The target is a DUF1801 domain-containing protein from an Anaerolineales bacterium, possibly just one domain of it. The site considered here consists of strands, their neighbouring loops and a short helical stretch, and the binder is a nanobody.

Target sequence: MPDDQWLSTLQNLHDQDKTSREVSEAVEKAPNPADHAALLLRQCRTHELLRQVQKIMLNGGGVLKIYDKTNEYDEAIVLMWKGPISAAQKPKSLKDVEHFISVGANGKGVWVNDALLSEPTAEALKTAILTVCKQLPTKANRK

Starting nanobody: DVQLVESGGGLVQPGGSLRLSCAASESIFGIYFMAWYRQGPGEQRELVAVIDDVGNTDYADSVKGRFTISRDNAKNMVYLLMSNLRPEDTAVYYCNRPSKNPWGQGTQVTVSS

This is the structural model for those sequences.
Amino acid sequence: MPDDQWLSTLQNLHDQDKTSREVSEAVEKAPNPADHAALLLRQCRTHELLRQVQKIMLNGGGVLKIYDKTNEYDEAIVLMWKGPISAAQKPKSLKDVEHFISVGANGKGVWVNDALLSEPTAEALKTAILTVCKQLPTKANRK
Amino acid sequence: DVQLVESGGGLVQPGGSLRLSCAASESIFGIYFMAWYRQGPGEQRELVAVIDDVGNTDYADSVKGRFTISRDNAKNMVYLLMSNLRPEDTAVYYCNRPSKNPWGQGTQVTVSS
């Protein structure tokens, strides 16, 4: 056996053992539901994308809130506002919330309002957010 | 579309109480805000009460202190407990989400001596 093959074999054994132990440690440190939900929402870039919706579509209107735990979700981020998208206002209280986009994570995955994402990715989240936004009432749709 | 079915309305004397129920025909899984609205004869539909998914509530000034909204997500139910009813509470009551169409059939509440 050539020396370079001998050294490569030793390195492979080291790397296989290291990988096996790292997998075992990760399994022992599996996130609780709150940590898992936070990971899923971060993986989707949820806060960034909803802030872009607020900045661009709502012209900085509305309010973005993060909830650590709700009845349905282990974490949720909710953009909410009063009025039409072209003149969106910050709600003064809950009764002023006329529209919302909620992104929540639970044991089933990531939800946008009442729709489960096909996969917990930023691209799937963008598509779902756009679907919700296209269904929002406008002044033309209020007649 | 998830259908929402209102029930529990009826005729009641002033000062009386009623509990309205709102049942989803299928899963209302992921519905963050639920609300009750009402529409009196010749009037526009108005918000009565709203509840979010953490249990926070808010009410129209005209019903504050008399009405209580609640939800049971496990049963896909939303409730409106109405106490100390007044003739001006006479309306068709609707359960819905903010910004959602269409509306259900509603449930008639009539407060009359």

Every structure and outcome below is a computed prediction, and none comes from an experiment. Residues are numbered sequentially along each chain, not by an antibody scheme. Each variant carries one or more replacements in the binder and is compared with the incumbent, the best design so far. The first incumbent is the starting nanobody, which cannot be placed reliably on the target.

We begin in CDR1 with F29Q+Y32W, which makes one aromatic position polar and enlarges another. Neither original residue has dependable contacts. The predicted effect is negative. The binder's placement remains uncertain, so the structure offers no explanation.

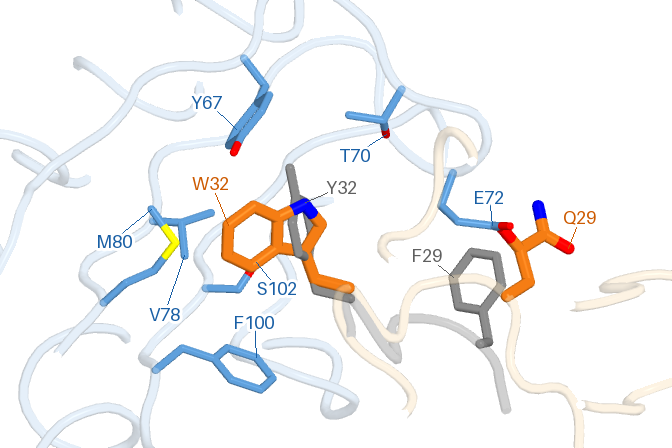
Y32W and F29Q near target Y67, T70, E72, V78 and F100, with old side chains gray, new ones orange and target residues blue. These views use one predicted model apiece and draw its polar contacts as dashes; only those that persist from model to model count as bonds in the text.

G30A+D58S adds a methyl group in CDR1 and removes a negative charge from CDR2, again at positions with no established partners. This variant is inferior by the score. It too lacks a trustworthy binding mode, and neither replacement can be singled out.

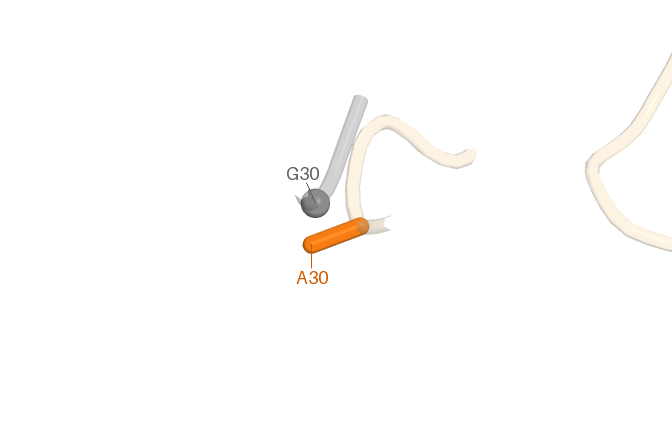
G30A, with no target residue near enough to be drawn.

V54L+T57I puts larger aliphatic side chains at two CDR2 positions whose contacts are unknown. The predicted effect is negative here too. The added hydrophobic surface does not settle the binder anywhere, and the starting design remains the incumbent.

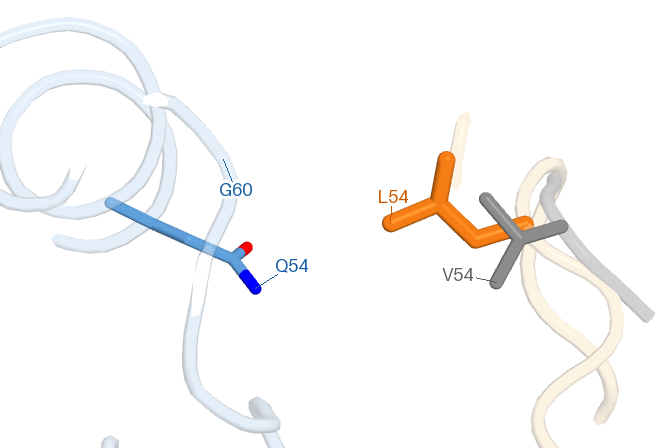
V54L, shown with target Q54 and G60.

Y32F removes only the hydroxyl from a CDR1 tyrosine that has no defined partners. The predicted effect is strongly positive, and Y32F is carried forward. The binder now adopts a credible pose, with F32 against target Y67, T70, V78, F100 and S102. This patch is largely aromatic and aliphatic, so a plain ring probably suits it better than one whose hydroxyl must shed water and find a hydrogen-bond partner.

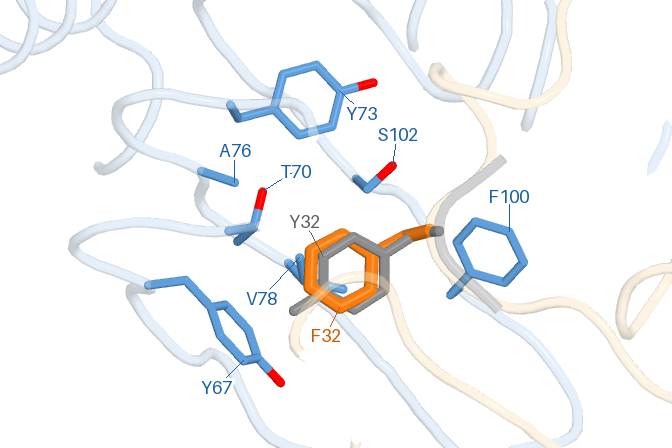
Y32F among target Y67, T70, Y73, A76, V78, F100 and S102.

Next comes F29N+D52L. In the incumbent, F29 rests against target E72, K108 and W111, while D52 in CDR2 touches target L94. By the score, the pair is far inferior. N29 keeps only E72. L52 reaches target Y67 as well as L94, and binder D53 gains a hydrogen bond to the backbone of target N71. However, binder F33 loses target V78 and L94, and binder V50 loses target K95. The new contacts may come at the expense of more valuable packing, though the two replacements are not separated.

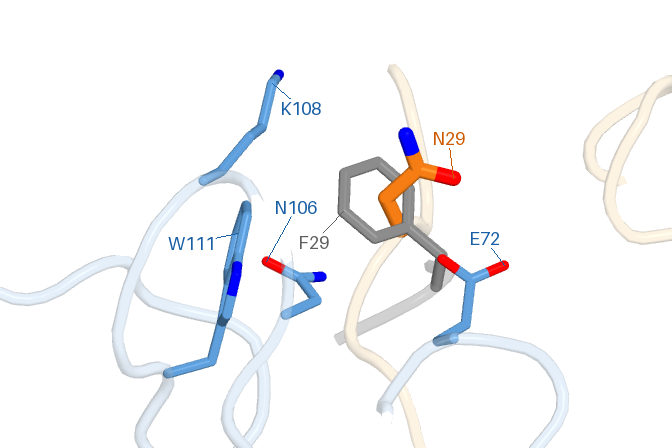
F29N beside target E72, N106, K108 and W111.

F29K alone exchanges the ring touching target E72, K108 and W111 for a flexible, positively charged chain. The predicted effect is neutral, and the incumbent stays. K29 contacts only E72. The ring therefore seems dispensable, which casts suspicion on D52L in the previous variant.

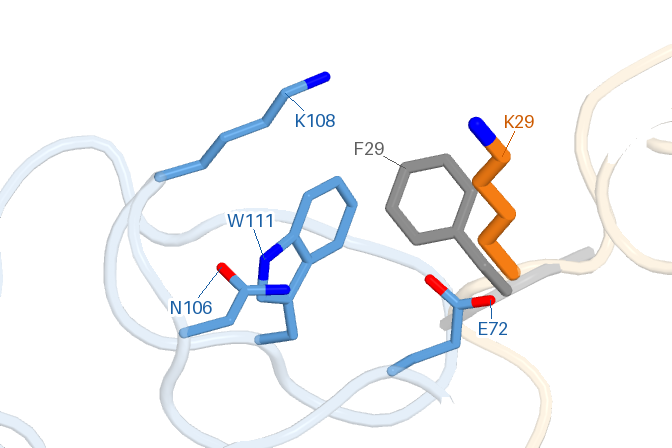
F29K with target E72, N106, K108 and W111.

D52Y puts a large aromatic residue in place of the aspartate next to target L94. Its predicted effect is strongly negative, and the binder can no longer be positioned with confidence. Both leucine and tyrosine add bulk and remove charge here, so the position may need a compact side chain, an acidic one, or both.

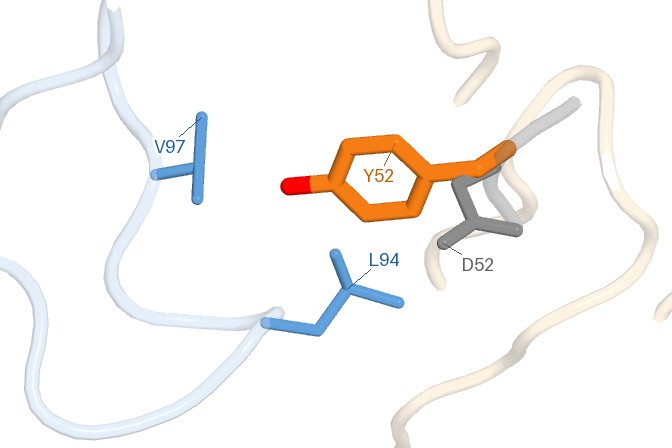
D52Y near target L94 and V97.

In F33L+N56P, the affected CDR1 phenylalanine lies against target V78, M80, L94, V97 and F100, whereas N56 in CDR2 only grazes L94. The variant is far inferior by the score, with no reliable pose. Leucine may be unable to cover so broad a hydrophobic patch, but proline could also distort CDR2.

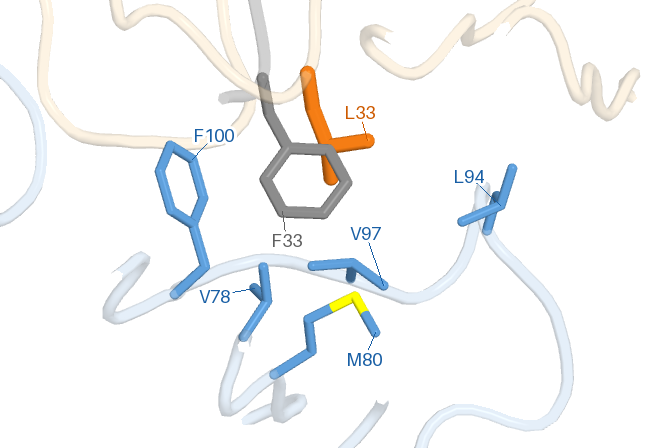
F33L facing target V78, M80, L94, V97 and F100.

I31L+F33D reshapes the side chain touching target D114 and puts an acid where F33 meets that same hydrophobic patch. A large negative effect is predicted, and the placement again becomes uncertain. Burying a carboxylate among nonpolar side chains is costly, which makes F33D the likelier cause, although it is not tested alone.

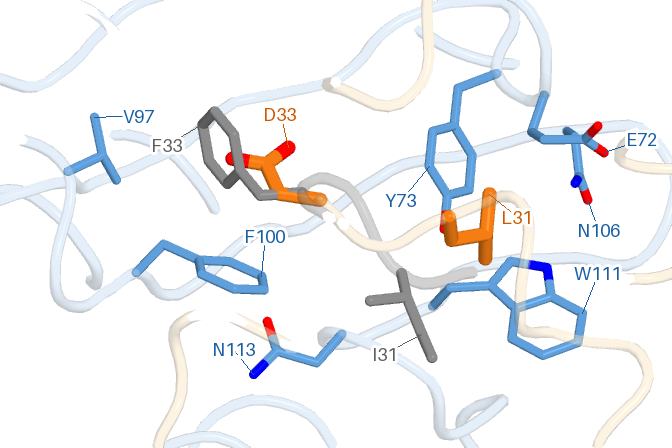
F33D and I31L, with target residues including Y73, V97, F100, W111 and N113.

F33G+R97N removes the ring from that patch altogether and shortens a CDR3 arginine that contacts target F100 and forms a salt bridge with target D114. The score places this variant far below the incumbent. Neither new residue holds a lasting contact, and the binder shifts. Its I31 moves onto target Y67, T70 and V78, its F29 leaves K108 and W111, and its G30 loses a backbone hydrogen bond to Y73. Probably the original pose depends on one or both of the removed side chains.

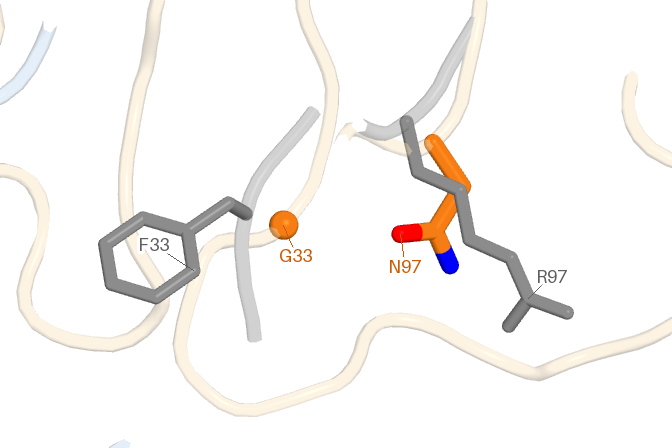
F33G and R97N, with no target residue within drawing range.

S99G+K100Y alters CDR3. Binder S99 touches and hydrogen-bonds to target H99, while binder K100 has no persistent partner. The predicted effect is positive, so both replacements join the incumbent. G99 makes a backbone-to-backbone hydrogen bond with target E98, Y100 makes no stable contact, and binder F29 loses target K108. Glycine may let the loop approach the target strand more comfortably, but an indirect contribution from Y100 cannot be excluded.

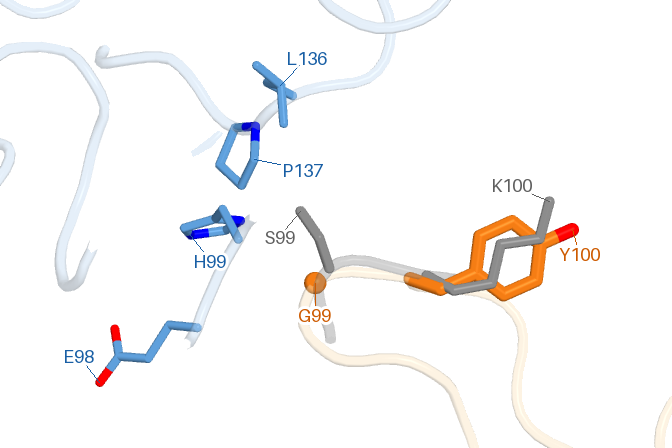
S99G and K100Y near target E98, H99, L136 and P137.

F29K is now tried in this background, where the phenylalanine touches target E72 and W111. The score is essentially unchanged, and the replacement is not kept. Lysine again contacts only E72, supporting the idea that this position is permissive.

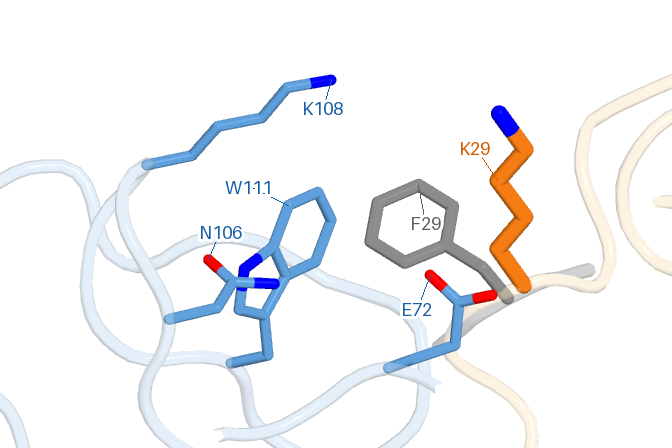
F29K alongside target E72, N106, K108 and W111.

F32I substitutes a branched aliphatic side chain for the ring set among target Y67, T70, V78, F100 and S102. The predicted effect is strongly negative. I32 retains only S102 and picks up Y73, while binder F33 loses target V78 and binder D53 loses its packing against target E72. Hydrophobicity alone appears insufficient here, and the reach and flat shape of the ring probably matter.

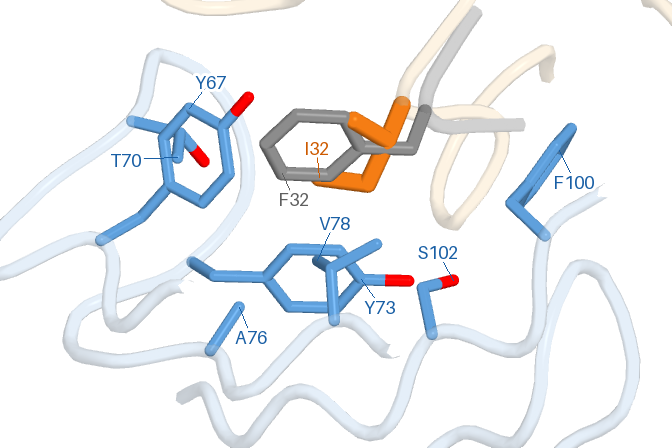
F32I among target Y67, T70, Y73, V78, F100 and S102.

F32I+D58S combines the same replacement with one in CDR2. There, D58 hydrogen-bonds to target S93 and to the backbone of L94 and K95, and also rests against those two residues. This variant is far inferior by the score and has no dependable pose. Serine may be too short to preserve that network, but F32I is already very damaging alone, so the cost of D58S is unclear.

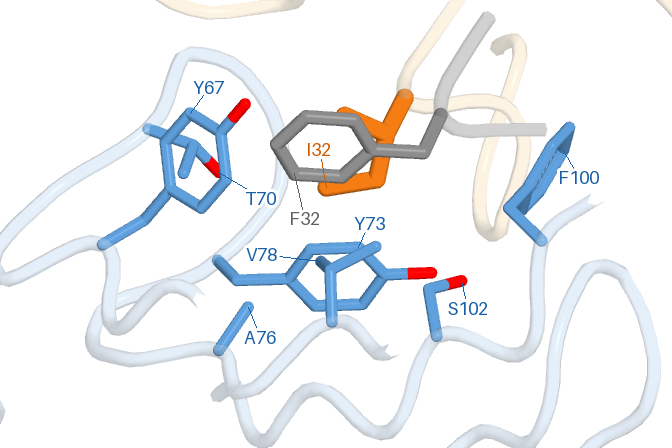
F32I, shown with target Y67, T70, Y73, A76, V78, F100 and S102.

F29K+G30H changes adjacent CDR1 positions. F29 touches target E72 and W111, and G30 hydrogen-bonds through its backbone to target Y73. The pair is superior by the score and becomes the incumbent. K29 keeps E72, while H30 preserves the backbone bond and lies against W111. A close approach between the like charges of binder D53 and target E72 also disappears. Since F29K alone was neutral in this background, the gain probably comes from histidine meeting the tryptophan, on its own or in cooperation with the lysine.

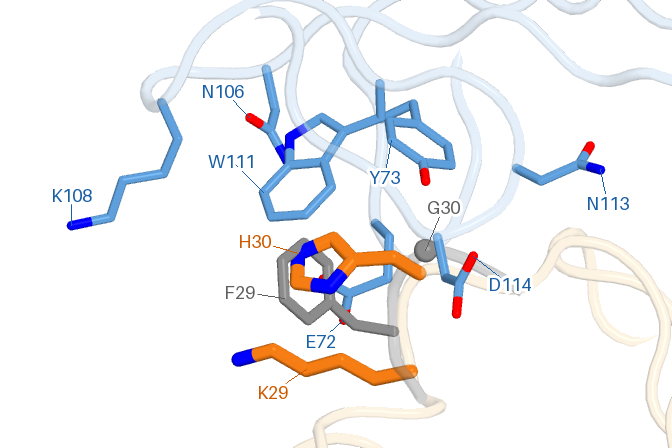
G30H and F29K with target residues including E72, Y73, K108 and W111.

I31L+F32Y changes the residue touching target D114 and restores the hydroxyl to the ring that meets target Y67, T70, V78, F100 and S102. The predicted effect is negative. Y32 keeps all those partners and L31 adds target N113, but binder F33 loses target V78. Tyrosine can evidently occupy the site, though its hydroxyl may disturb the neighbouring packing. That reading agrees with the earlier Y32F result, without clearing I31L.

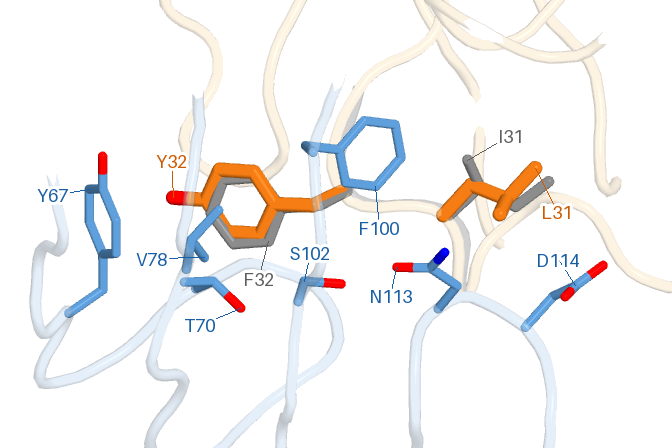
F32Y and I31L with target residues including Y67, V78, F100, N113 and D114.

H30N puts an amide in place of the ring that touches target W111, at the position whose backbone bonds to target Y73. The score barely distinguishes the two designs, and histidine stays. N30 keeps both interactions and adds another hydrogen bond to Y73. A medium-sized polar side chain that reaches W111 seems sufficient, aromatic or not.

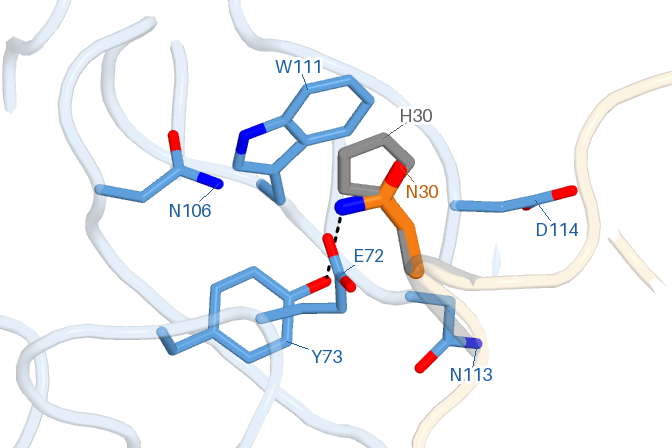
H30N beside target residues including Y73, N106 and W111.

G55D adds an acidic side chain at a CDR2 glycine that only brushes target N71. The predicted effect is neutral, so the incumbent stands. D55 does hydrogen-bond to N71, but such a bond may merely replace one with water.

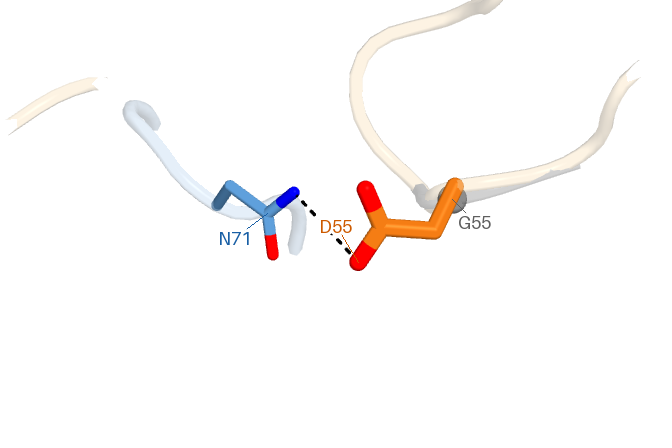
G55D next to target N71.

The best design overall carries F29K+G30H+Y32F+S99G+K100Y. It is far superior to the starting nanobody by the score, and its interface is predicted with confidence.

Final nanobody: DVQLVESGGGLVQPGGSLRLSCAASESIKHIFFMAWYRQGPGEQRELVAVIDDVGNTDYADSVKGRFTISRDNAKNMVYLLMSNLRPEDTAVYYCNRPGYNPWGQGTQVTVSS

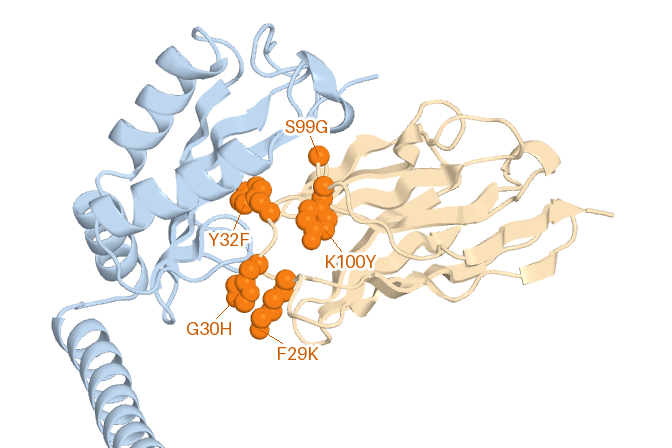
The final complex, with the target pale blue, the binder pale orange and the side chains that differ from the start as orange spheres.

For this target, the predictions favor two adjacent phenylalanines in CDR1. F32 covers target Y67, T70, V78, F100 and S102, and has the clearest support, outperforming both tyrosine and isoleucine. F33 covers target V78, M80, L94, V97 and F100. Every variant that replaces it fares much worse, although each also carries a second replacement.

Around this core, the modelled interface relies on polar contacts. Binder D53 hydrogen-bonds to the target's T70 to E72 loop, D58 engages target S93 to K95, and D61 and R97 form salt bridges with target K95 and D114, respectively. These are worth preserving, though their individual contributions are untested. The predictions also favor histidine or asparagine at binder position 30, against target W111, and glycine at 99, bonded to the backbone of target E98 and tested only together with Y100. Position 29 accepts phenylalanine or lysine, and position 55 glycine or aspartate.

What the predictions disfavor is a hydroxyl or an aliphatic substitute at binder position 32, a smaller or charged residue at 33, and a bulky replacement for D52. Extra contacts at the rim appear to be worth little if the two central rings lose their packing.